Fitting a minibinder to a bacterial VRR-NUC domain-containing protein

The surface this binder covers is made mostly of loops, where methionines, leucines and a tyrosine lie among positively charged side chains and exposed backbone. It belongs to a bacterial VRR-NUC domain-containing protein, and the sequence here may be just one domain of it. The binder has 66 residues and meets the target with two helices and the loop between them.

Target sequence: MKPQGKKQKGSKAERQFAQLLVDTGLDQYAKRMPLSGAVKGLDTDIMTKLPLAIEVKAQETWKPLEYYKQADMANPNRGRLTTIVAMTKNREPFYIFLTADDFLTILDYAVQGGWPDG

Starting binder: SLEEFSIRVDIILMNLKGFPEDDVILVFKEFNKEWVEENRDYVKENGVDVEELEEESIAYIRRQLQ

In silico complex, binder last:
């Protein structure tokens, strides 16, 4: 029989992060990826038009490097999608774990787009 | 709406690029089930043929993966 309690907790965090993408206007169609834990090699927990492979973790003990490495190894779209880990616990906001290289690449686009003036 | 449905099918194709066809269809079927449940009023009001929608969507997915 399938473990029901753990499935529900992970699904809630996935829906919360998808809603965050919707609410910020970054992706109005963001949604929890169905069967993300069941399909081998599926490298994202969020169905999104953004070029991100998103691993969502809602755990009391954070292991960000472990989460990232597993998600990145599973990402068959390496180079096309950027791997990030979105972590939360209790009532904390989501925190994002990604490599510095990827962060600086994104930051460069933001600066070219006029940040912080924007 | 059916526009929203169609856009999300395209997003599934983008997110599962390079996956076996059977896995893409499996994910689509679960999405389709959830969409129909969440959009029950829309389906009824607009006379959406759910079986035809699923069949046409799967055919579309297969064409895109070839």
């Amino acid at each position: 029989m399938k473990p029901q309690g753990k499935k529900q907790k992970g699904s809630k965090a996935e829906r919360q992060f998808a809603q965050l993408l919707v609410d910020t206007g970054l992706d109005q169609y963001a949604k929890r990826m169905p069967l993300s834990g069941a399909v081998k090699g599926l490298d994202t927990d969020i169905m999104t038009k953004l070029p991100l492979a998103i691993e969502v973790k809602a755990q009391e003990t954070w292991k960000p490097l472990e989460y990232y490495k597993q998600a990145d190894m599973a990402n068959p779209n390496r180079g096309r999608l950027t791997t990030i880990v979105a972590m939360t616990k209790n009532r904390e906001p989501f925190y994002i774990f990604l490599t510095a290289d990827d962060f600086l690449t994104i930051l460069d686009y933001a600066v070219q787009g006029g940040w912080p003036d924007g | 709406s059916l526009e929203e449905f169609s856009i999300r099918v395209d997003i599934i194709l983008m997110n599962l690029k390079g996956f076996p066809e059977d896995d893409v269809i499996l994910v689509f079927k679960e999405f389709n089930k959830e969409w129909v449940e969440e959009n029950r009023d829309y389906v009824k009001e607009n006379g959406v043929d759910v079986e035809e929608l699923e069949e046409e969507s799967i055919a579309y997915i297969r064409r895109q993966l070839q």

Every structure and outcome described here is computed rather than measured. Each variant is made from the running best, initially the starting binder, and compared with it.

1. Q: Does F31G improve or worsen predicted binding? A: It worsens it. Phe31, in the binder's second helix, rests against target Lys31, and with glycine the binder cannot be placed reliably. Losing the ring may cost useful packing, and glycine may also loosen the helix. The starting binder stays.

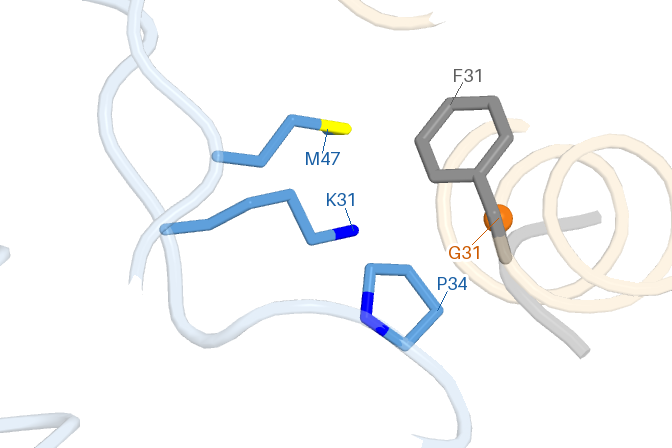
F31G near target Lys31, Pro34 and Met47, with the old side chain in gray, the new in orange and target residues in blue. In every panel, a dashed line is a polar contact in that particular model; the text goes by what most predictions agree on, which may be fewer bonds.

2. Q: Could V27I boost predicted affinity? A: No, it likely stays level. Val27, in the second helix, only grazes target Met33, Pro34, Leu35 and Val39. Isoleucine, one carbon larger, settles against the last three, but the closer fit brings no clear benefit and is not kept.

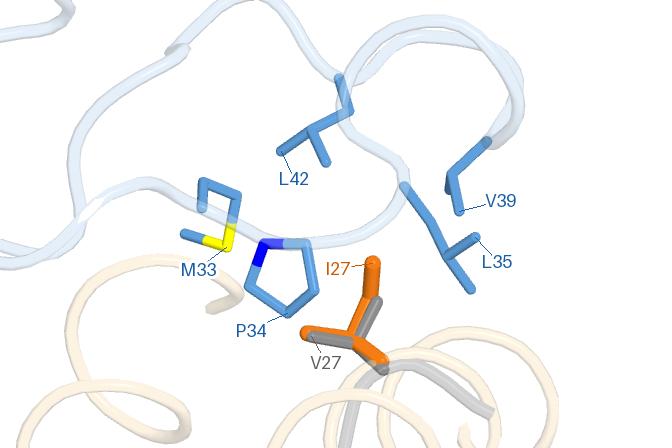
V27I beside target Met33, Pro34, Leu35 and Val39.

3. Q: Is F19S expected to strengthen binding? A: No, it is probably neutral. Phe19, in the binder's loop, lies against target Val39, Gly41, Leu42 and Pro76, while serine just brushes Gly41 and Pro76. Binder Asn15 gains contact with target Thr44, and binder Val27 with Leu42, which may compensate, although binder Phe31 leaves target Lys31. Phe19 stays.

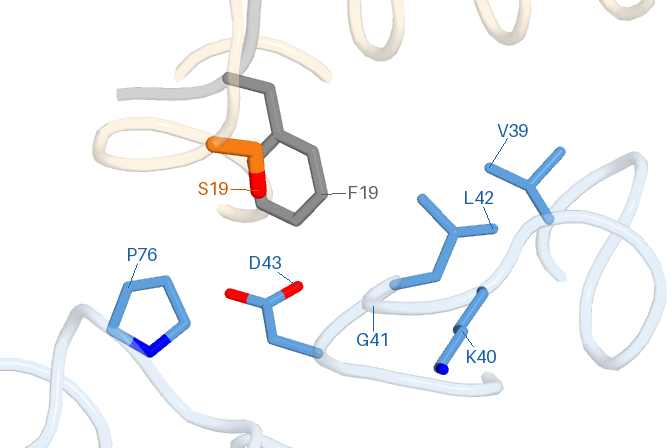
F19S near target Val39, Gly41, Leu42 and Pro76.

4. Q: After N15R, is the binder predicted to hold more or less tightly? A: Less tightly, it seems. Asn15, in the first helix, touches target Met33 and hydrogen-bonds to the backbone of Thr48. Arginine yields no dependable model of the complex and is dropped. Its long, charged side chain may not fit so close to the target's backbone.

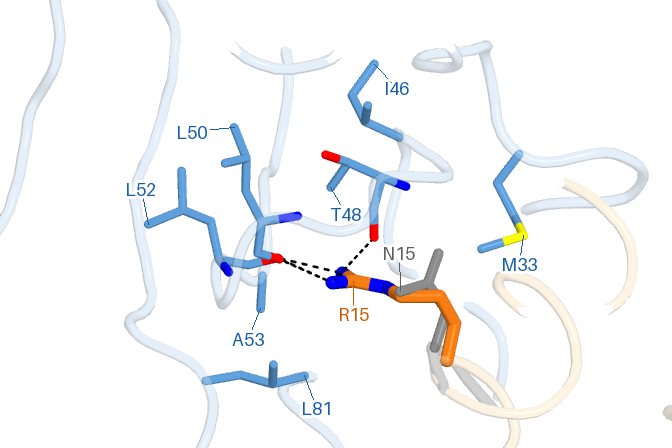
N15R among target Met33, Thr48, Leu50 and Leu52.

5. Q: Does I12K help or hurt modelled binding? A: It hurts it badly. Ile12, in the first helix, sits against target Met47, and with lysine the binder's placement becomes uncertain. The likely cost is burying a charge against a nonpolar side chain. Ile12 stays.

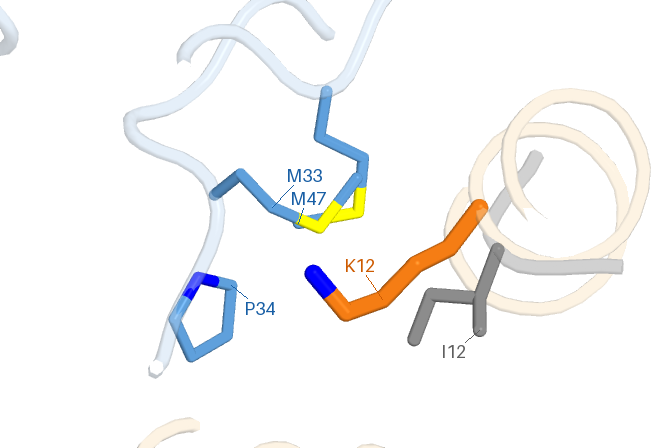
I12K laid onto the earlier design's pose, near target Met33, Pro34 and Met47.

6. Q: Could E4D raise computed affinity? A: Yes, it likely does, and this variant becomes the running best. Glu4, in the first helix, leans on target Tyr29, which the shorter aspartate hardly reaches. Binder Ile11 now meets Tyr29, and the backbone of binder Lys17 hydrogen-bonds to target Asn77, while binder Leu16 and Phe19 lose some packing. Since the charge is unchanged, a small shift in seating may explain the gain.

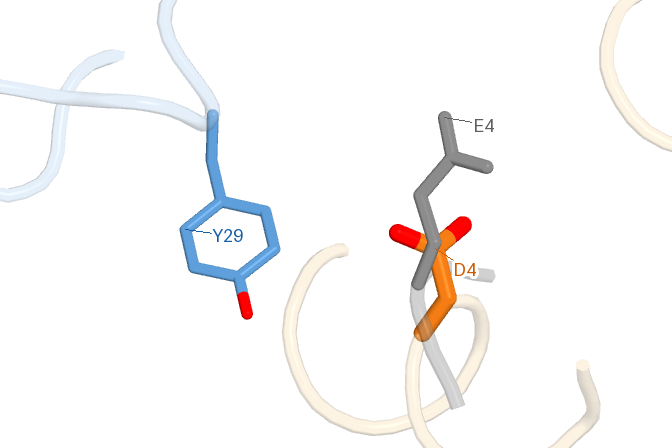
E4D beside target Tyr29.

7. Q: Is R8I likely to strengthen predicted binding? A: Yes, and it is carried forward. Arg8, in the first helix, lies against target Tyr29 and hydrogen-bonds to its backbone, whereas isoleucine keeps only the packing. Binder Asp4 now touches and hydrogen-bonds to Tyr29, and binder Asn15 reaches target Met47, though links to target Pro76, Asn77 and Arg80 are lost. Removing a positive charge near target Lys31 may be what helps.

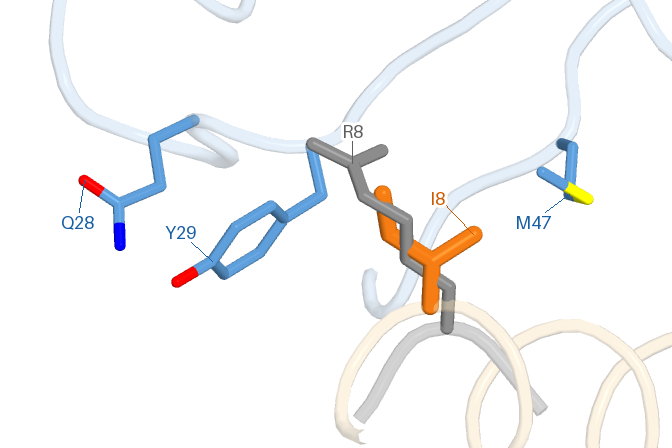
R8I near target Gln28, Tyr29 and Met47.

8. Q: After N15F+D23Y+F31E, is modelled binding tighter or looser? A: Far looser, it seems, and the running best stands. Binder Asn15 bonds to the backbone of target Thr48, while second-helix Asp23 and Phe31 touch target Val39 and Lys31, respectively. The variant has no trustworthy placement. A phenylalanine side chain cannot make Asn15's hydrogen bond, but any of the three replacements could be responsible.

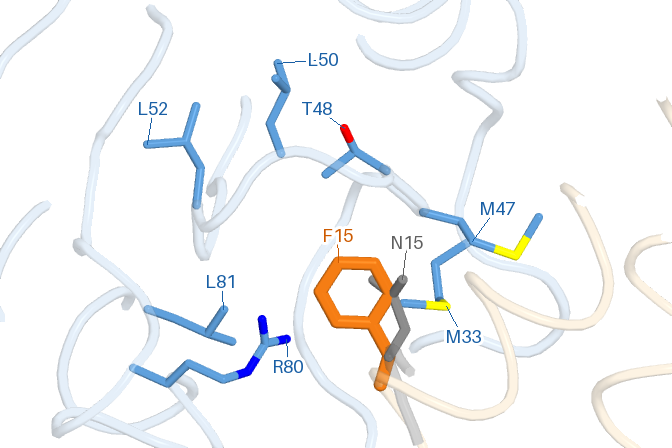
N15F laid onto the earlier design's pose, near target Met33, Met47 and Thr48.

9. Q: Does I8Q+N15Q+D23T improve or worsen predicted binding? A: It improves it, and all three replacements join the running best. Gln15, one carbon longer than asparagine, keeps the bond to target Thr48 and adds bonds to the backbones of Leu50 and Leu52. Its own backbone bonds to target Asn77, and the backbones of binder Met14 and Lys17 regain bonds to target Arg80 and Asn77. Binder Gln8 touches target Met47 as well as Tyr29, while binder Thr23 almost lets go of target Val39. Gln15's reach is an appealing explanation, but no variant isolates it.

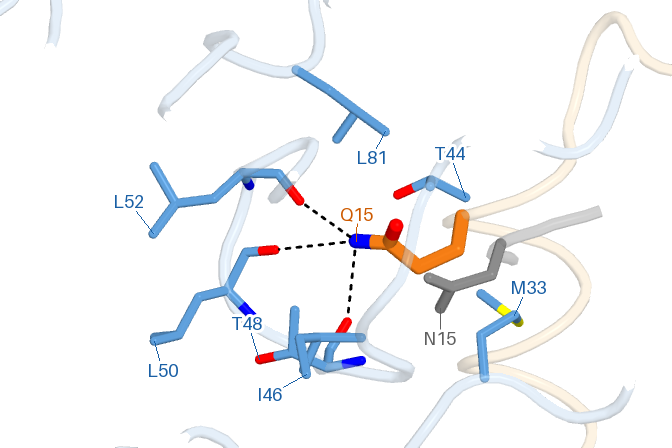
N15Q among target Met33, Thr48, Leu50 and Leu52.

10. Q: Could M14Y boost predicted affinity? A: No, it likely stays level. Met14, late in the first helix, touches target Lys49 and bonds through its backbone to Arg80. Tyrosine keeps both interactions and spreads across target Leu50, Pro51, Arg80 and Leu81. The contacts do not explain why this wider coverage earns nothing, and Met14 stays.

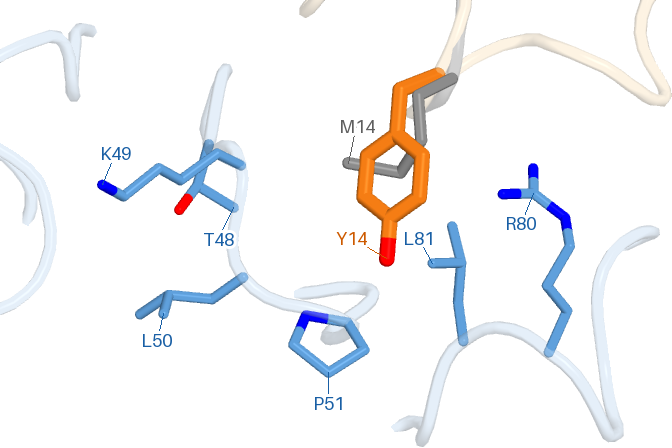
M14Y near target Lys49, Pro51, Arg80 and Leu81.

11. Q: Is D41E expected to strengthen binding? A: No, it is probably neutral. Neither aspartate nor glutamate at this second-helix position makes lasting contact with the target, and the charge is the same. The running best is unchanged.

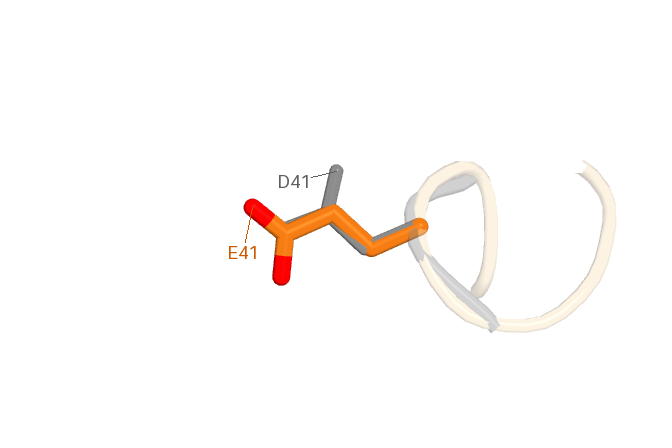
D41E, with no target residue close enough to draw.

12. Q: After I12L+M14Y+K17E, is the binder predicted to hold more or less tightly? A: Apparently neither, so none is kept. Binder Leu12 retains target Met47 and adds Met33, and binder Tyr14 again covers more surface. In the binder's loop, Glu17 turns Lys17's like-charge pairing with target Arg80 into a salt bridge. Binder Leu26 gains target Leu35, but Gln15 loses its backbone bond to target Asn77, perhaps offsetting these additions.

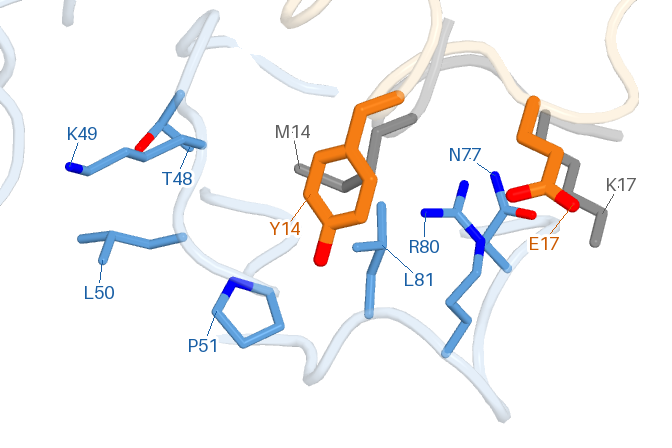
M14Y+K17E near target Lys49, Asn77 and Arg80.

13. Q: Does S6N+M14Y+K17E improve or worsen computed binding? A: Neither; it looks neutral and is set aside. Position 6, in the first helix, has no steady target contact before or after. Binder Tyr14's broad packing and Glu17's bridge to target Arg80 recur, as does the loss of Gln15's bond to target Asn77. Exposed salt bridges often yield little because water competes for both charges, which may apply here.

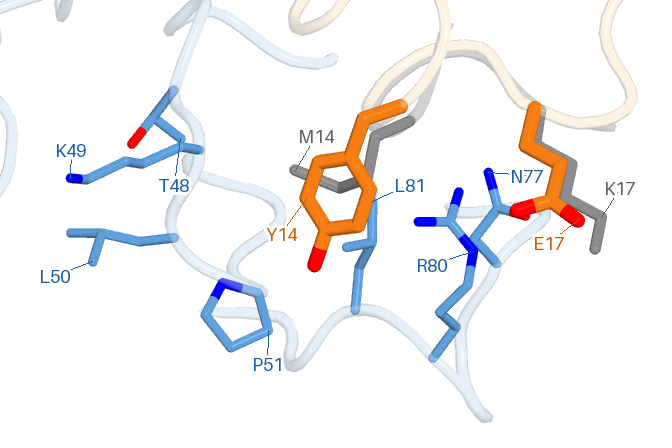
M14Y+K17E beside target Pro51, Arg80 and Leu81.

14. Q: Could M14Y+K17E+N32L raise modelled affinity? A: No, it likely stays level, and the running best stands. Second-helix position 32 stays off the interface as asparagine or leucine. Tyr14 and Glu17 repeat their contacts, and binder Gln15 again loses its bond to target Asn77. The pair has now shown no clear gain alongside three different replacements.

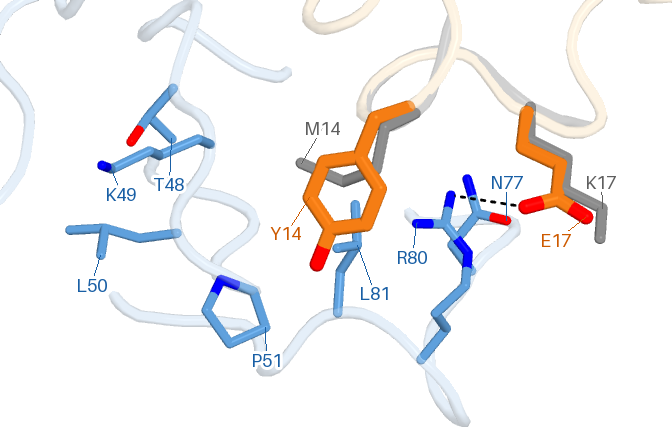
M14Y+K17E with target Lys49, Pro51, Asn77 and Arg80.

15. Q: Is E38Q likely to strengthen predicted binding? A: No, it is probably neutral, and Glu38 stays. Both side chains at this second-helix position only skim target Lys31. That lysine loses its salt bridge with binder Glu34 but gains a hydrogen bond from binder Gln8, and a backbone bond to target Asn77 passes from binder Lys17 to Gly18. These exchanges may roughly cancel.

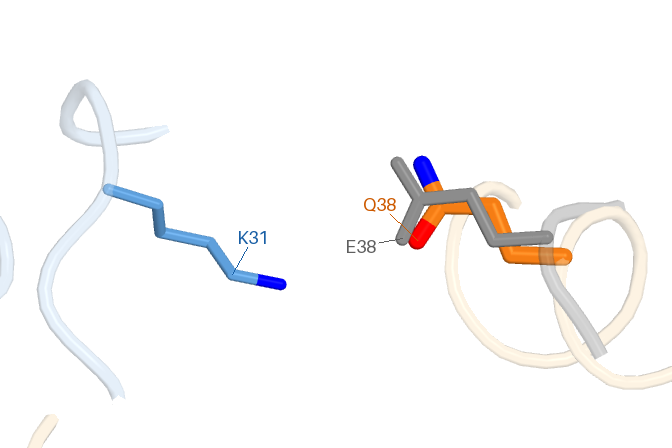
E38Q near target Lys31.

16. Q: After T23S+F31Y+E34Y, is computed binding tighter or looser? A: Far looser, it seems, so these second-helix replacements are dropped. Ser23, like threonine, hardly reaches target Val39. Tyr31 only grazes target Lys31 and Met47, where phenylalanine sits snugly, and Tyr34 gives up the salt bridge to Lys31. Binder Gln8 also leaves Met47 and the bonds to target Asn77 vanish, despite new packing at target Gly41 and Leu42. A poorer fit around Lys31 is a plausible cause, though no single replacement can be blamed.

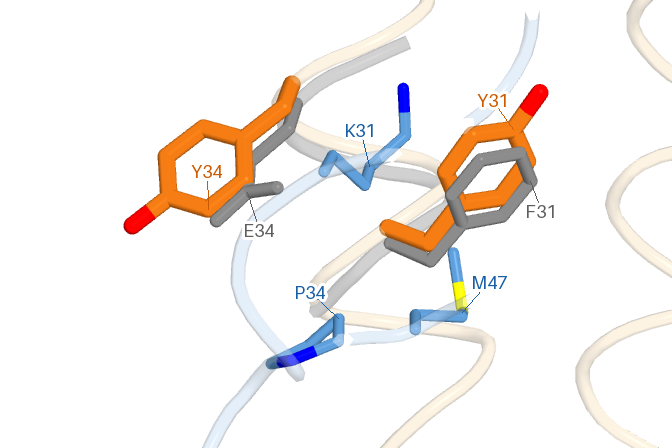
F31Y+E34Y near target Lys31, Pro34 and Met47.

The best design overall is variant 9, which differs from the start by E4D+R8Q+N15Q+D23T. It is predicted to bind far better than the starting binder, and its interface is modelled with confidence.

Final binder: SLEDFSIQVDIILMQLKGFPEDTVILVFKEFNKEWVEENRDYVKENGVDVEELEEESIAYIRRQLQ

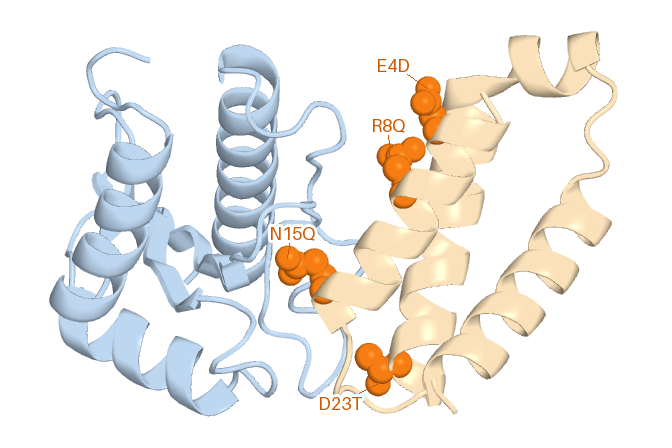
The final complex, with the target in pale blue, the binder in pale orange and side chains that differ from the start as orange spheres.

The predictions favor a first helix that carries most of the interface. Binder Asp4, Ile7, Gln8 and Ile11 gather around target Tyr29, with aspartate preferred to glutamate at position 4 and an uncharged residue to arginine at 8. Nonpolar Ile11, Ile12 and Leu16 cover target Met47 and Met33, and leucine appears tolerated at 12. Binder position 15 seems to want a neutral amide that can bond to the target's backbone from Thr48 to Leu52.

On the second helix, the predictions favor keeping Phe31 against target Lys31 and Met47, and perhaps Glu34 for its salt bridge to Lys31. Extra packing at binder positions 14 and 27, or a matching charge at 17, offers no clear predicted gain. The things to avoid are lysine at 12, arginine at 15 and glycine at 31, along with combinations that remove the amide at 15 or disturb Phe31 and Glu34 together.